Fitting a Minibinder to a DUF4157 Domain-Containing Protein

The binding site on the DUF4157 domain-containing protein from Gemmatimonadota posed a mixed chemical problem. Its helices placed hydrophobic side chains among charged ones, and beside them ran a proline-rich tail. A binder had to cover nonpolar surface while compensating any polar groups it removed from water.

Target sequence: MRLWSRALDRVLGPPVPPDELPCAVPPGVTVRRGHLVPRVGGWFMGGSRRAAGAVTFGRTILANPDTPLTDDLIVHELVHVEQWKDPLFALKYCAQWMRHGYRQNPYEVEAYERQARFAARRGPLPPRNP

Starting binder, with 71 residues and three helices: QFKSVEDEAEYKLRQFERKFYELIREYRKSGGHDKKLESKLVRYYKRYARRYGYNPSPEEIQEFLARVRAA

Modelled complex:
């Protein structure tokens, strides 16, 4: 039991404690920080050498440790958590990716639009000393 | 309750901000001598900074507390 948990932490990165998250996530959602999966995801985002900021599988958000974990990034990935509720989502995402590429994939467009709406309502980045 | 994940995130952000600024006021009223308020305020400051992707250093935390006391 404990051994598979440690192996999972090495492959996917350790889970982020809820009190260290930039915003609350729904029950059952886990955020992990690890390099491997975001780097592969960044490759699919147009072949860039830069890794993706985060990738979502089901209810697990895999955040790149080299990218700031901001509340609007989490909002983006939570849109993907909602999309993953469709059992055919992975297939539909890939079909749209083949048709439109990453940037114009309707699932990514939705996530970016809802992220941007949140960021606009949140307002600008405050000074480091409030 | 909420129509979307972004609406829920915004609501919780506003609630957090209200509590954070209330803690600042209470800590200042205590003259910076209430160690329980100080500890709670530091936890809220760290969470405030994390929204924007950074963790304050111990030095930044002390500078923040000094600014709250001086204001």
């Amino acid at each position: 039991m404990r051994l598979w948990s440690r192996a999972l932490d090495r492959v996917l990165g350790p889970p982020v404690p809820p009190d260290e998250l930039p915003c609350a996530v729904p029950p059952g959602v886990t955020v992990r920080r690890g390099h491997l999966v975001p780097r592969v995801g960044g490759w699919f985002m147009g072949g860039s050498r830069r890794a993706a900021g985060a990738v979502t599988f089901g209810r697990t958000i895999l955040a790149n440790p080299d990218t700031p974990l901001t509340d609007d990034l989490i909002v983006h990935e939570l849109v993907h958590v909602e999309q993953w509720k469709d059992p055919l989502f992975a297939l539909k995402y890939c079909a749209q990716w083949m048709r439109h590429g990453y940037r114009q994939n309707p699932y990514e467009v939705e996530a970016y639009e809802r992220q941007a709406r949140f960021a606009a309502r949140r307002g600008p980045l405050p000074p480091r000393n409030p | 309750q909420f129509k979307s994940v972004e609406d829920e995130a915004e609501y919780k952000l506003r609630q957090f901000e209200r509590k954070f600024y209330e803690l600042i006021r209470e800590y200042r009223k205590s003259g910076g001598h209430d160690k329980k308020l100080e500890s709670k305020l530091v936890r809220y400051y760290k969470r405030y900074a994390r929204r924007y992707g950074y963790n304050p250093s111990p030095e930044e935390i002390q500078e923040f507390l000094a600014r709250v006391r001086a204001a």

All structures and outcomes described here were computed, and none was measured in an assay. Each design was made from the best one so far, called the current lead.

The first design changed binder glutamate 6 to aspartate and glutamate 60 to serine. Glu6 had formed salt bridges with target Arg114 and Arg117 and touched Phe118, while Glu60 paired with target Arg128. Predicted affinity declined steeply from that of the starting binder, and no reliable binding arrangement emerged. Shorter side chains may have failed to reach the arginines.

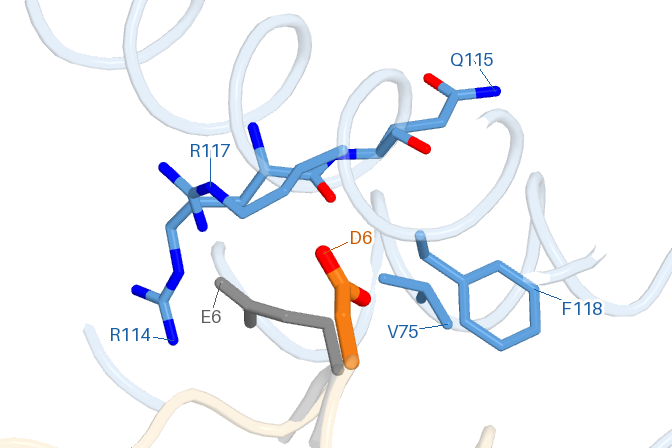
Glutamate 6 to aspartate is overlaid on the earlier pose, with the old side chain gray, the new one orange, and target Val75, Arg114, Arg117 and Phe118 blue. Each close-up shows one of several predicted models, with close polar atoms joined by dashes; the text goes by what most predictions agree on, which may be fewer bonds.

The second design changed tyrosine 48 to methionine and arginine 67 to glutamate. Tyr48 had rested against target Pro126 and Pro130, and Arg67 against target Asn129. Judged against the current lead, the pair improved predicted binding, and both were kept. Met48 retained the Pro126 contact, while Glu67 formed a salt bridge with target Arg128, displacing binder Glu60 from that role, and a backbone hydrogen bond to Asn129. An acid probably suited the positively charged tail better than another arginine.

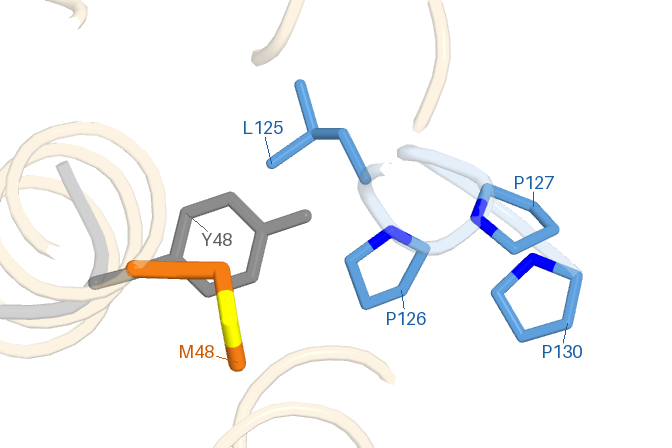
Tyrosine 48 to methionine is shown with target Leu125, Pro126, Pro127 and Pro130.

Next came glutamate 6 to glycine and lysine 12 to arginine. Glu6 had bridged target Arg114 and Arg117, and Lys12 touched target Ala24. The design was flagged as probably binding far more loosely than the current lead. The binder sat differently, with neither new residue in lasting contact. Glycine removed the charge and may also have destabilized the first helix.

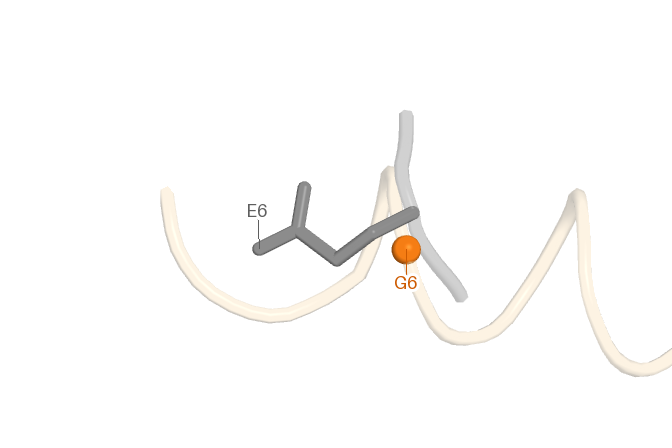
Glutamate 6 to glycine is shown with the old binder overlaid on the new pose.

The fourth design changed arginine 14 to aspartate and glycine 53 to methionine. Arg14 had hydrogen-bonded to the backbone of target Arg121, while Gly53 grazed target Pro68 and Thr70. Following these substitutions, the modelled complex was much less stable and its geometry uncertain. Aspartate could not donate that hydrogen bond, and the binder's loop may have needed glycine's flexibility.

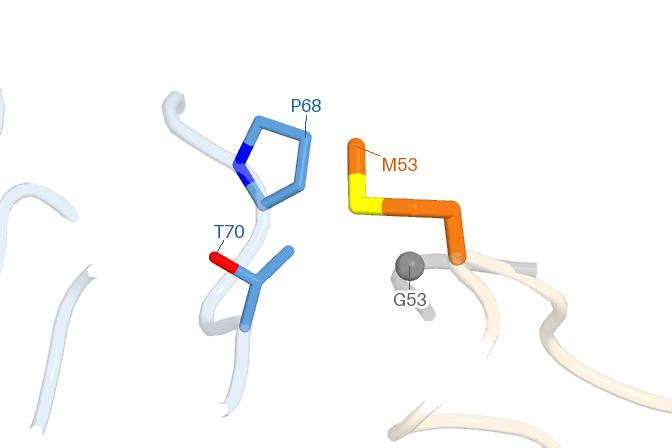
Glycine 53 to methionine is shown with target Pro68 and Thr70.

The fifth design changed valine 5 to proline and aspartate 7 to glutamate. Val5 had nestled against target Val75, Leu78 and Glu82, and Asp7 paired with target Arg121. Predicted affinity fell below that of the current lead. The binder adopted another position, where neither residue held a contact. Proline may have distorted the start of the helix, although the longer acid could also have contributed.

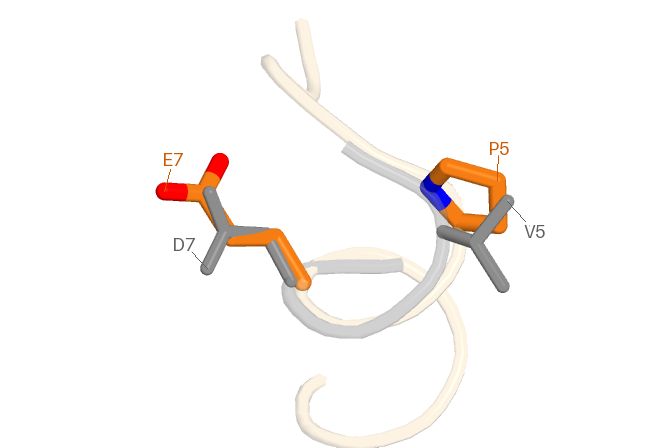
Valine 5 to proline and aspartate 7 to glutamate are shown with the old binder overlaid on the new pose.

The sixth design changed leucine 13 to isoleucine and glutamate 63 to leucine. Leu13 had leaned on target Arg122, while Glu63 brushed target Arg128. Compared with the current lead, the pair greatly diminished predicted binding. The binder relocated, leaving Ile13 without a steady partner and Leu63 against target Trp4, Val40 and Trp43. The new leucine may have favored a competing hydrophobic patch.

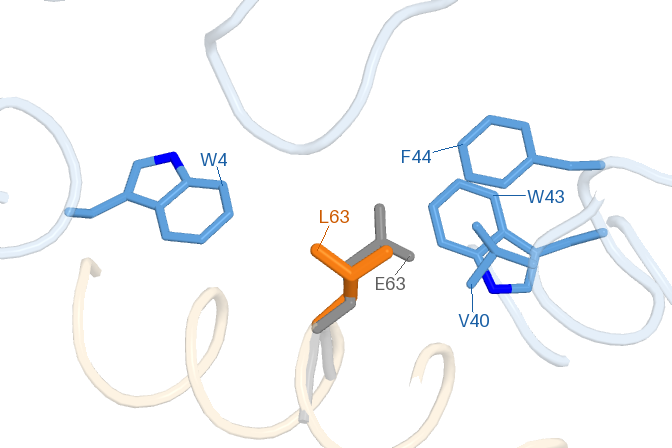
Glutamate 63 to leucine is shown near target Trp4, Val40, Trp43 and Phe44, with the old binder overlaid on the new pose.

Then came glutamate 10 to aspartate and arginine 14 to glutamate. Glu10 had touched target Phe118 and paired with target Arg121, whose backbone accepted a hydrogen bond from binder Arg14. The prediction marked this design as probably far looser than the current lead, and could not place it reliably. Shortening one side chain and reversing the other's charge plausibly undid both links to Arg121.

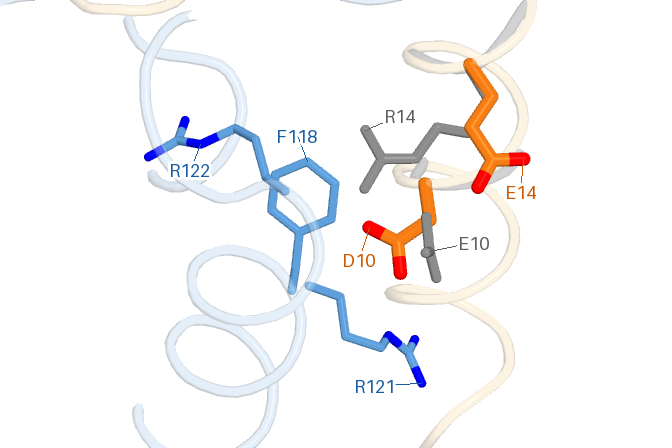
Glutamate 10 to aspartate and arginine 14 to glutamate are overlaid on the earlier pose, beside target Phe118, Arg121 and Arg122.

The eighth design changed tyrosine 45 to alanine and arginine 50 to tyrosine. Tyr45 had lain against target Arg128, while Arg50 skimmed the region around target Asp19 and Glu20. After these substitutions, the computed complex was far less stable, with no dependable arrangement. Losing either the ring beside the tail or the positive charge near the acids could have been responsible.

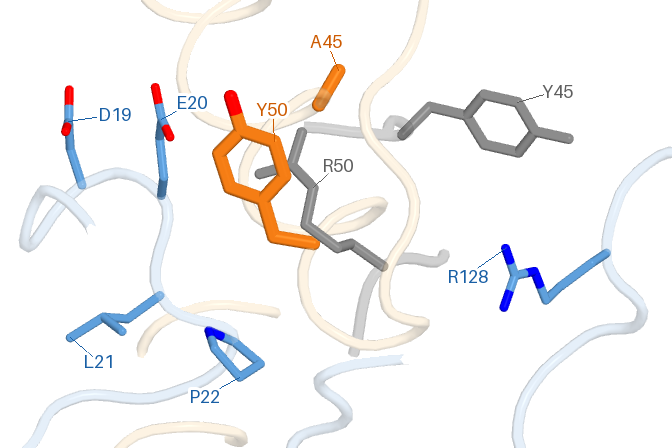
Tyrosine 45 to alanine and arginine 50 to tyrosine are shown with target Asp19, Glu20, Pro22 and Arg128.

The ninth design combined arginine 14 to aspartate with tyrosine 52 to phenylalanine. Arg14 had bonded to target Arg121, while Tyr52 lay along target Arg122, Pro124, Leu125 and Pro126 and hydrogen-bonded to the backbone of Gly123 and Pro124. Predicted affinity dropped far below the current lead's, and the binder's placement was unresolved. The missing hydroxyl may have mattered, but every design with an acid at position 14 had fared similarly.

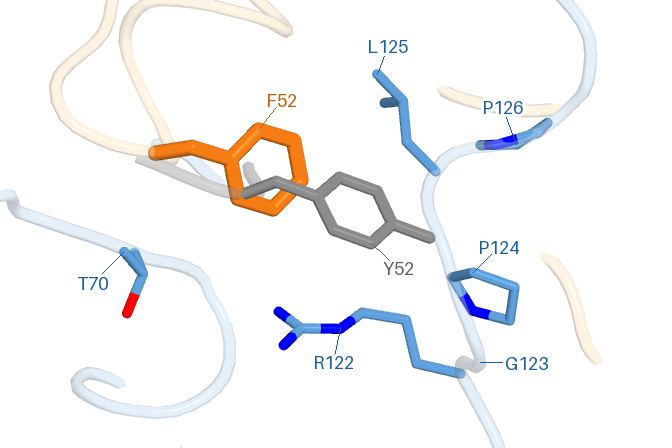
Tyrosine 52 to phenylalanine is overlaid on the earlier pose, beside target Thr70 and Arg122 through Pro126.

The tenth design changed lysine 35 to proline and methionine 48 back to tyrosine. Lys35 had no regular partner, and Met48 touched target Pro126. Judged against the current lead, predicted binding was essentially unchanged, and neither substitution was kept. Tyr48 also touched Pro126, while binder Pro35 stayed unengaged. This suggested, without proving, that the earlier gain owed more to Glu67 than to Met48.

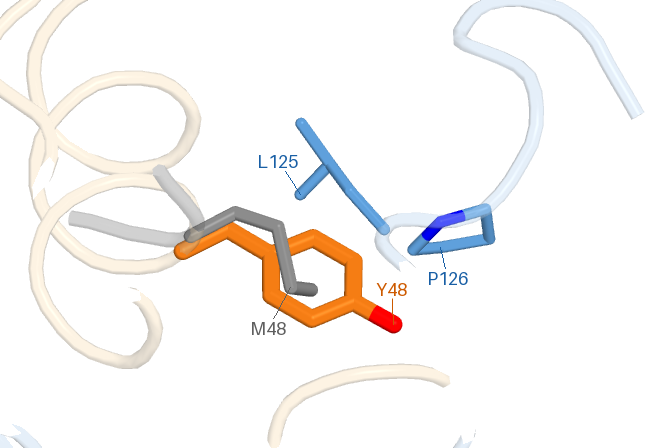
Methionine 48 to tyrosine is shown with target Leu125 and Pro126.

Next were alanine 9 to valine and phenylalanine 16 to glutamine. Ala9 had touched target Phe118, while Phe16 made no persistent contact. The design was predicted to bind more tightly than the current lead and replaced it. Val9 reached target Cys23 as well as Phe118, and binder Leu13 moved from target Arg122 to Cys23 and Asp71. Valine probably filled hydrophobic space better, though Gln16, still unengaged, might have helped indirectly.

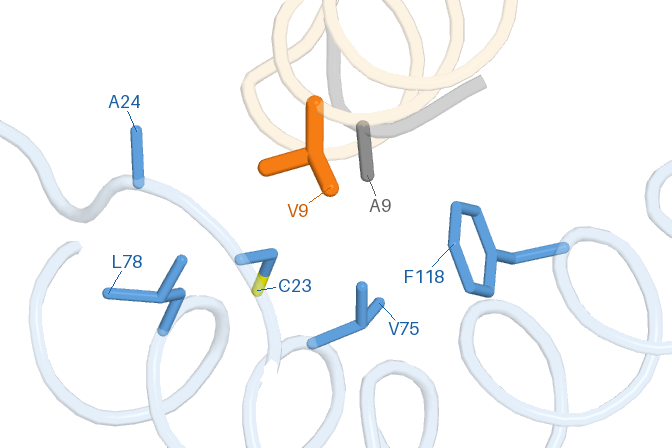
Alanine 9 to valine is shown with target Cys23, Ala24, Val75, Leu78 and Phe118.

The twelfth design changed glutamate 6 to tryptophan and glutamate 63 to aspartate. Glu6 had touched target Val75 and Phe118 and paired with Arg114, despite lying near target Glu82; Glu63 grazed target Arg128. Following the substitutions, the modelled complex was much less stable. The binder shifted, with Trp6 against target Leu78, Val79, Glu82 and Arg114, and Asp63 hydrogen-bonded to target Asn129. The new packing apparently could not repay the salt bridges lost at binder positions 6 and 7.

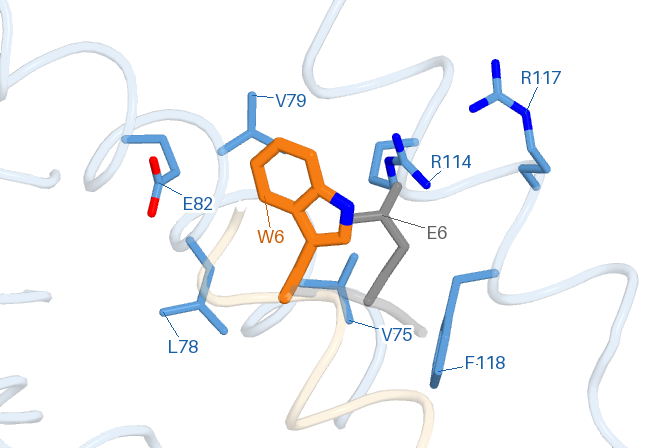
Glutamate 6 to tryptophan is shown with target residues including Leu78, Val79, Glu82 and Arg114.

The thirteenth design changed isoleucine 24 to aspartate and glutamate 63 to tryptophan. Both old residues had lightly touched the target's tail around Arg128. Computed affinity declined sharply from the current lead's. Asp24 held no contact, Trp63 only brushed target Asn129, and binder Phe20 and Tyr21 lost contacts with the tail. A charge at position 24 may have disturbed these aromatic neighbors.

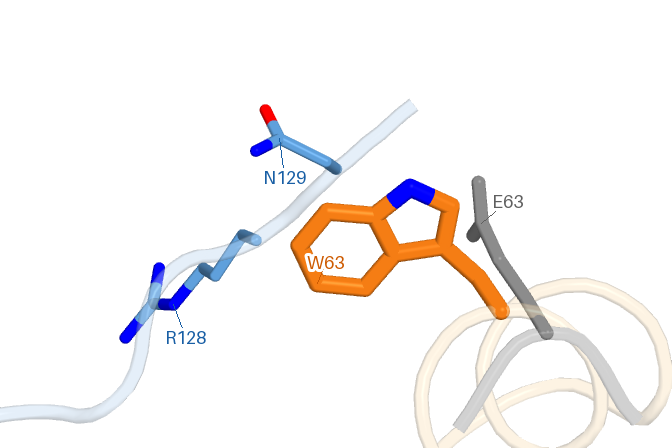
Glutamate 63 to tryptophan is shown with target Arg128 and Asn129.

The fourteenth design changed glutamate 63 to glutamine and alanine 71 to leucine. The old residues had just reached target Arg128 and Asn129, respectively. Relative to the current lead, the pair diminished predicted binding. Gln63 had no steady partner, Leu71 grazed target Pro130, and binder Phe20 and Phe64 parted from Arg128. The charge at position 63 may have helped to position that arginine.

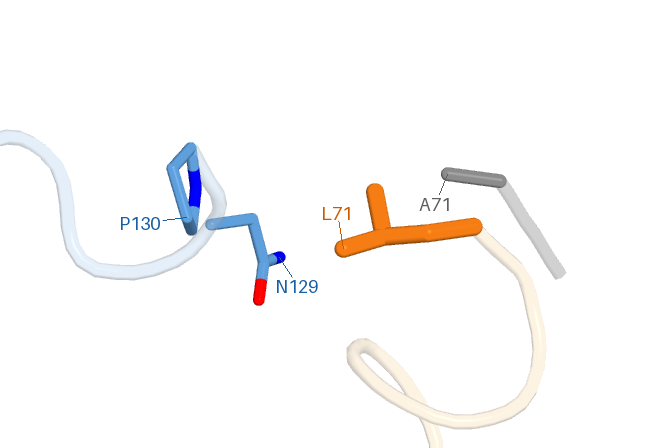
Alanine 71 to leucine is shown with target Asn129 and Pro130.

Then came valine 5 to asparagine and arginine 51 to tyrosine. Val5 had contacted target Leu78 and Glu82, while Arg51 lay against target Arg122 and held Asp71 through a salt bridge and a backbone hydrogen bond. The prediction flagged the design as probably much looser than the current lead, without settling on an arrangement. Asparagine likely suited Leu78 poorly, and tyrosine could not replace the ion pair.

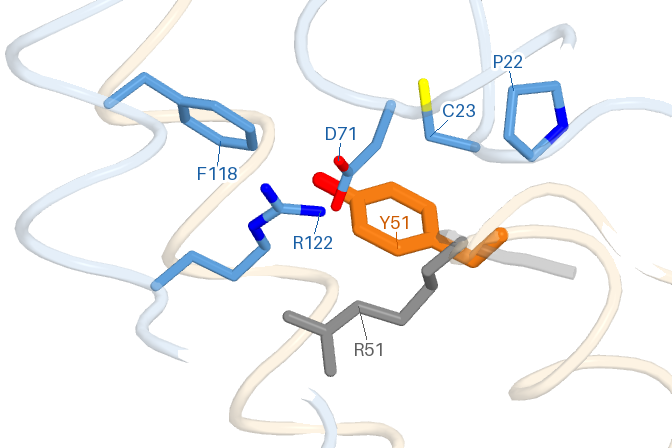
Arginine 51 to tyrosine is overlaid on the earlier pose, beside target Pro22, Cys23, Asp71, Phe118 and Arg122.

The sixteenth design changed alanine 49 to glutamine and glutamate 60 to aspartate. Ala49 had no consistent contact, and Glu60 only skimmed target Arg128. Following these substitutions, the complex was predicted to be more stable, and both were kept. Gln49 grazed target Leu125, Asp60 remained at the edge of Arg128, and binder Tyr54 settled against Leu125. These modest changes did not clearly explain the gain.

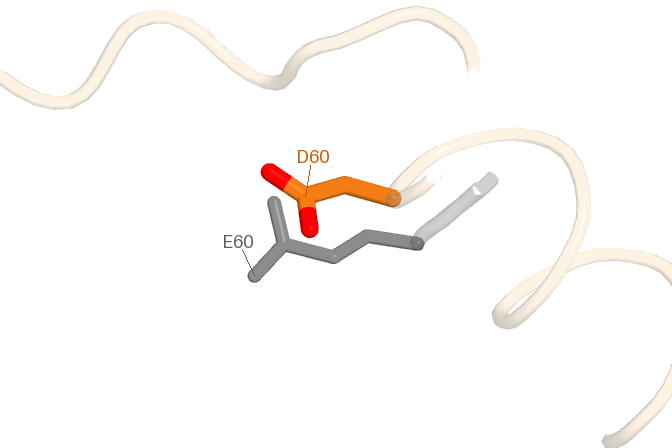
Glutamate 60 to aspartate is shown in close-up.

This design was the best overall and was predicted to bind far better than the start. It carried Val9, Gln16, Met48, Gln49, Asp60 and Glu67.

Final sequence: QFKSVEDEVEYKLRQQERKFYELIREYRKSGGHDKKLESKLVRYYKRMQRRYGYNPSPEDIQEFLAEVRAA

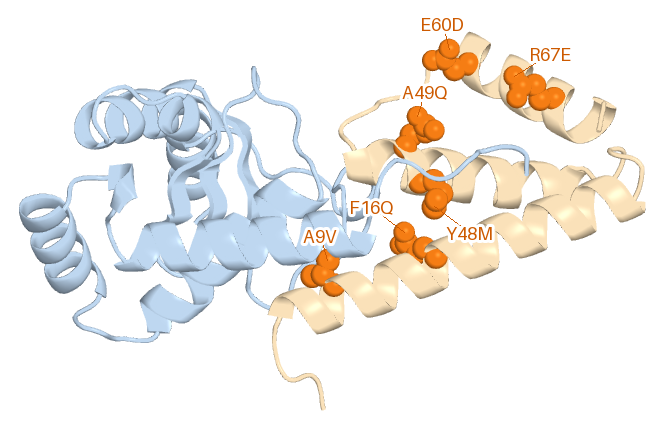
The final complex is shown with the target pale blue, the binder pale orange, and side chains that differ from the start as orange spheres.

The predictions favored a binder that held both the target's helices and its tail. On the binder's first helix, they favored aliphatic side chains at positions 5, 9 and 13 against target Leu78, Cys23 and Phe118, flanked by acids at 6, 7 and 10 for target Arg114 and Arg121. On the second helix, Arg51 paired with target Asp71, Tyr52 bonded to the tail's backbone, and either methionine or tyrosine at 48 covered target Pro126. Around target Arg128, the favored binder offered aromatic rings at 20, 45 and 64 and glutamates at 63 and 67.

Because substitutions came in pairs, individual blame remained uncertain. The predictions nevertheless argued against replacing binder Val5, Glu6 or Glu63, shortening Glu10, removing Tyr45 or Arg51, and placing an acid at position 14 or 24.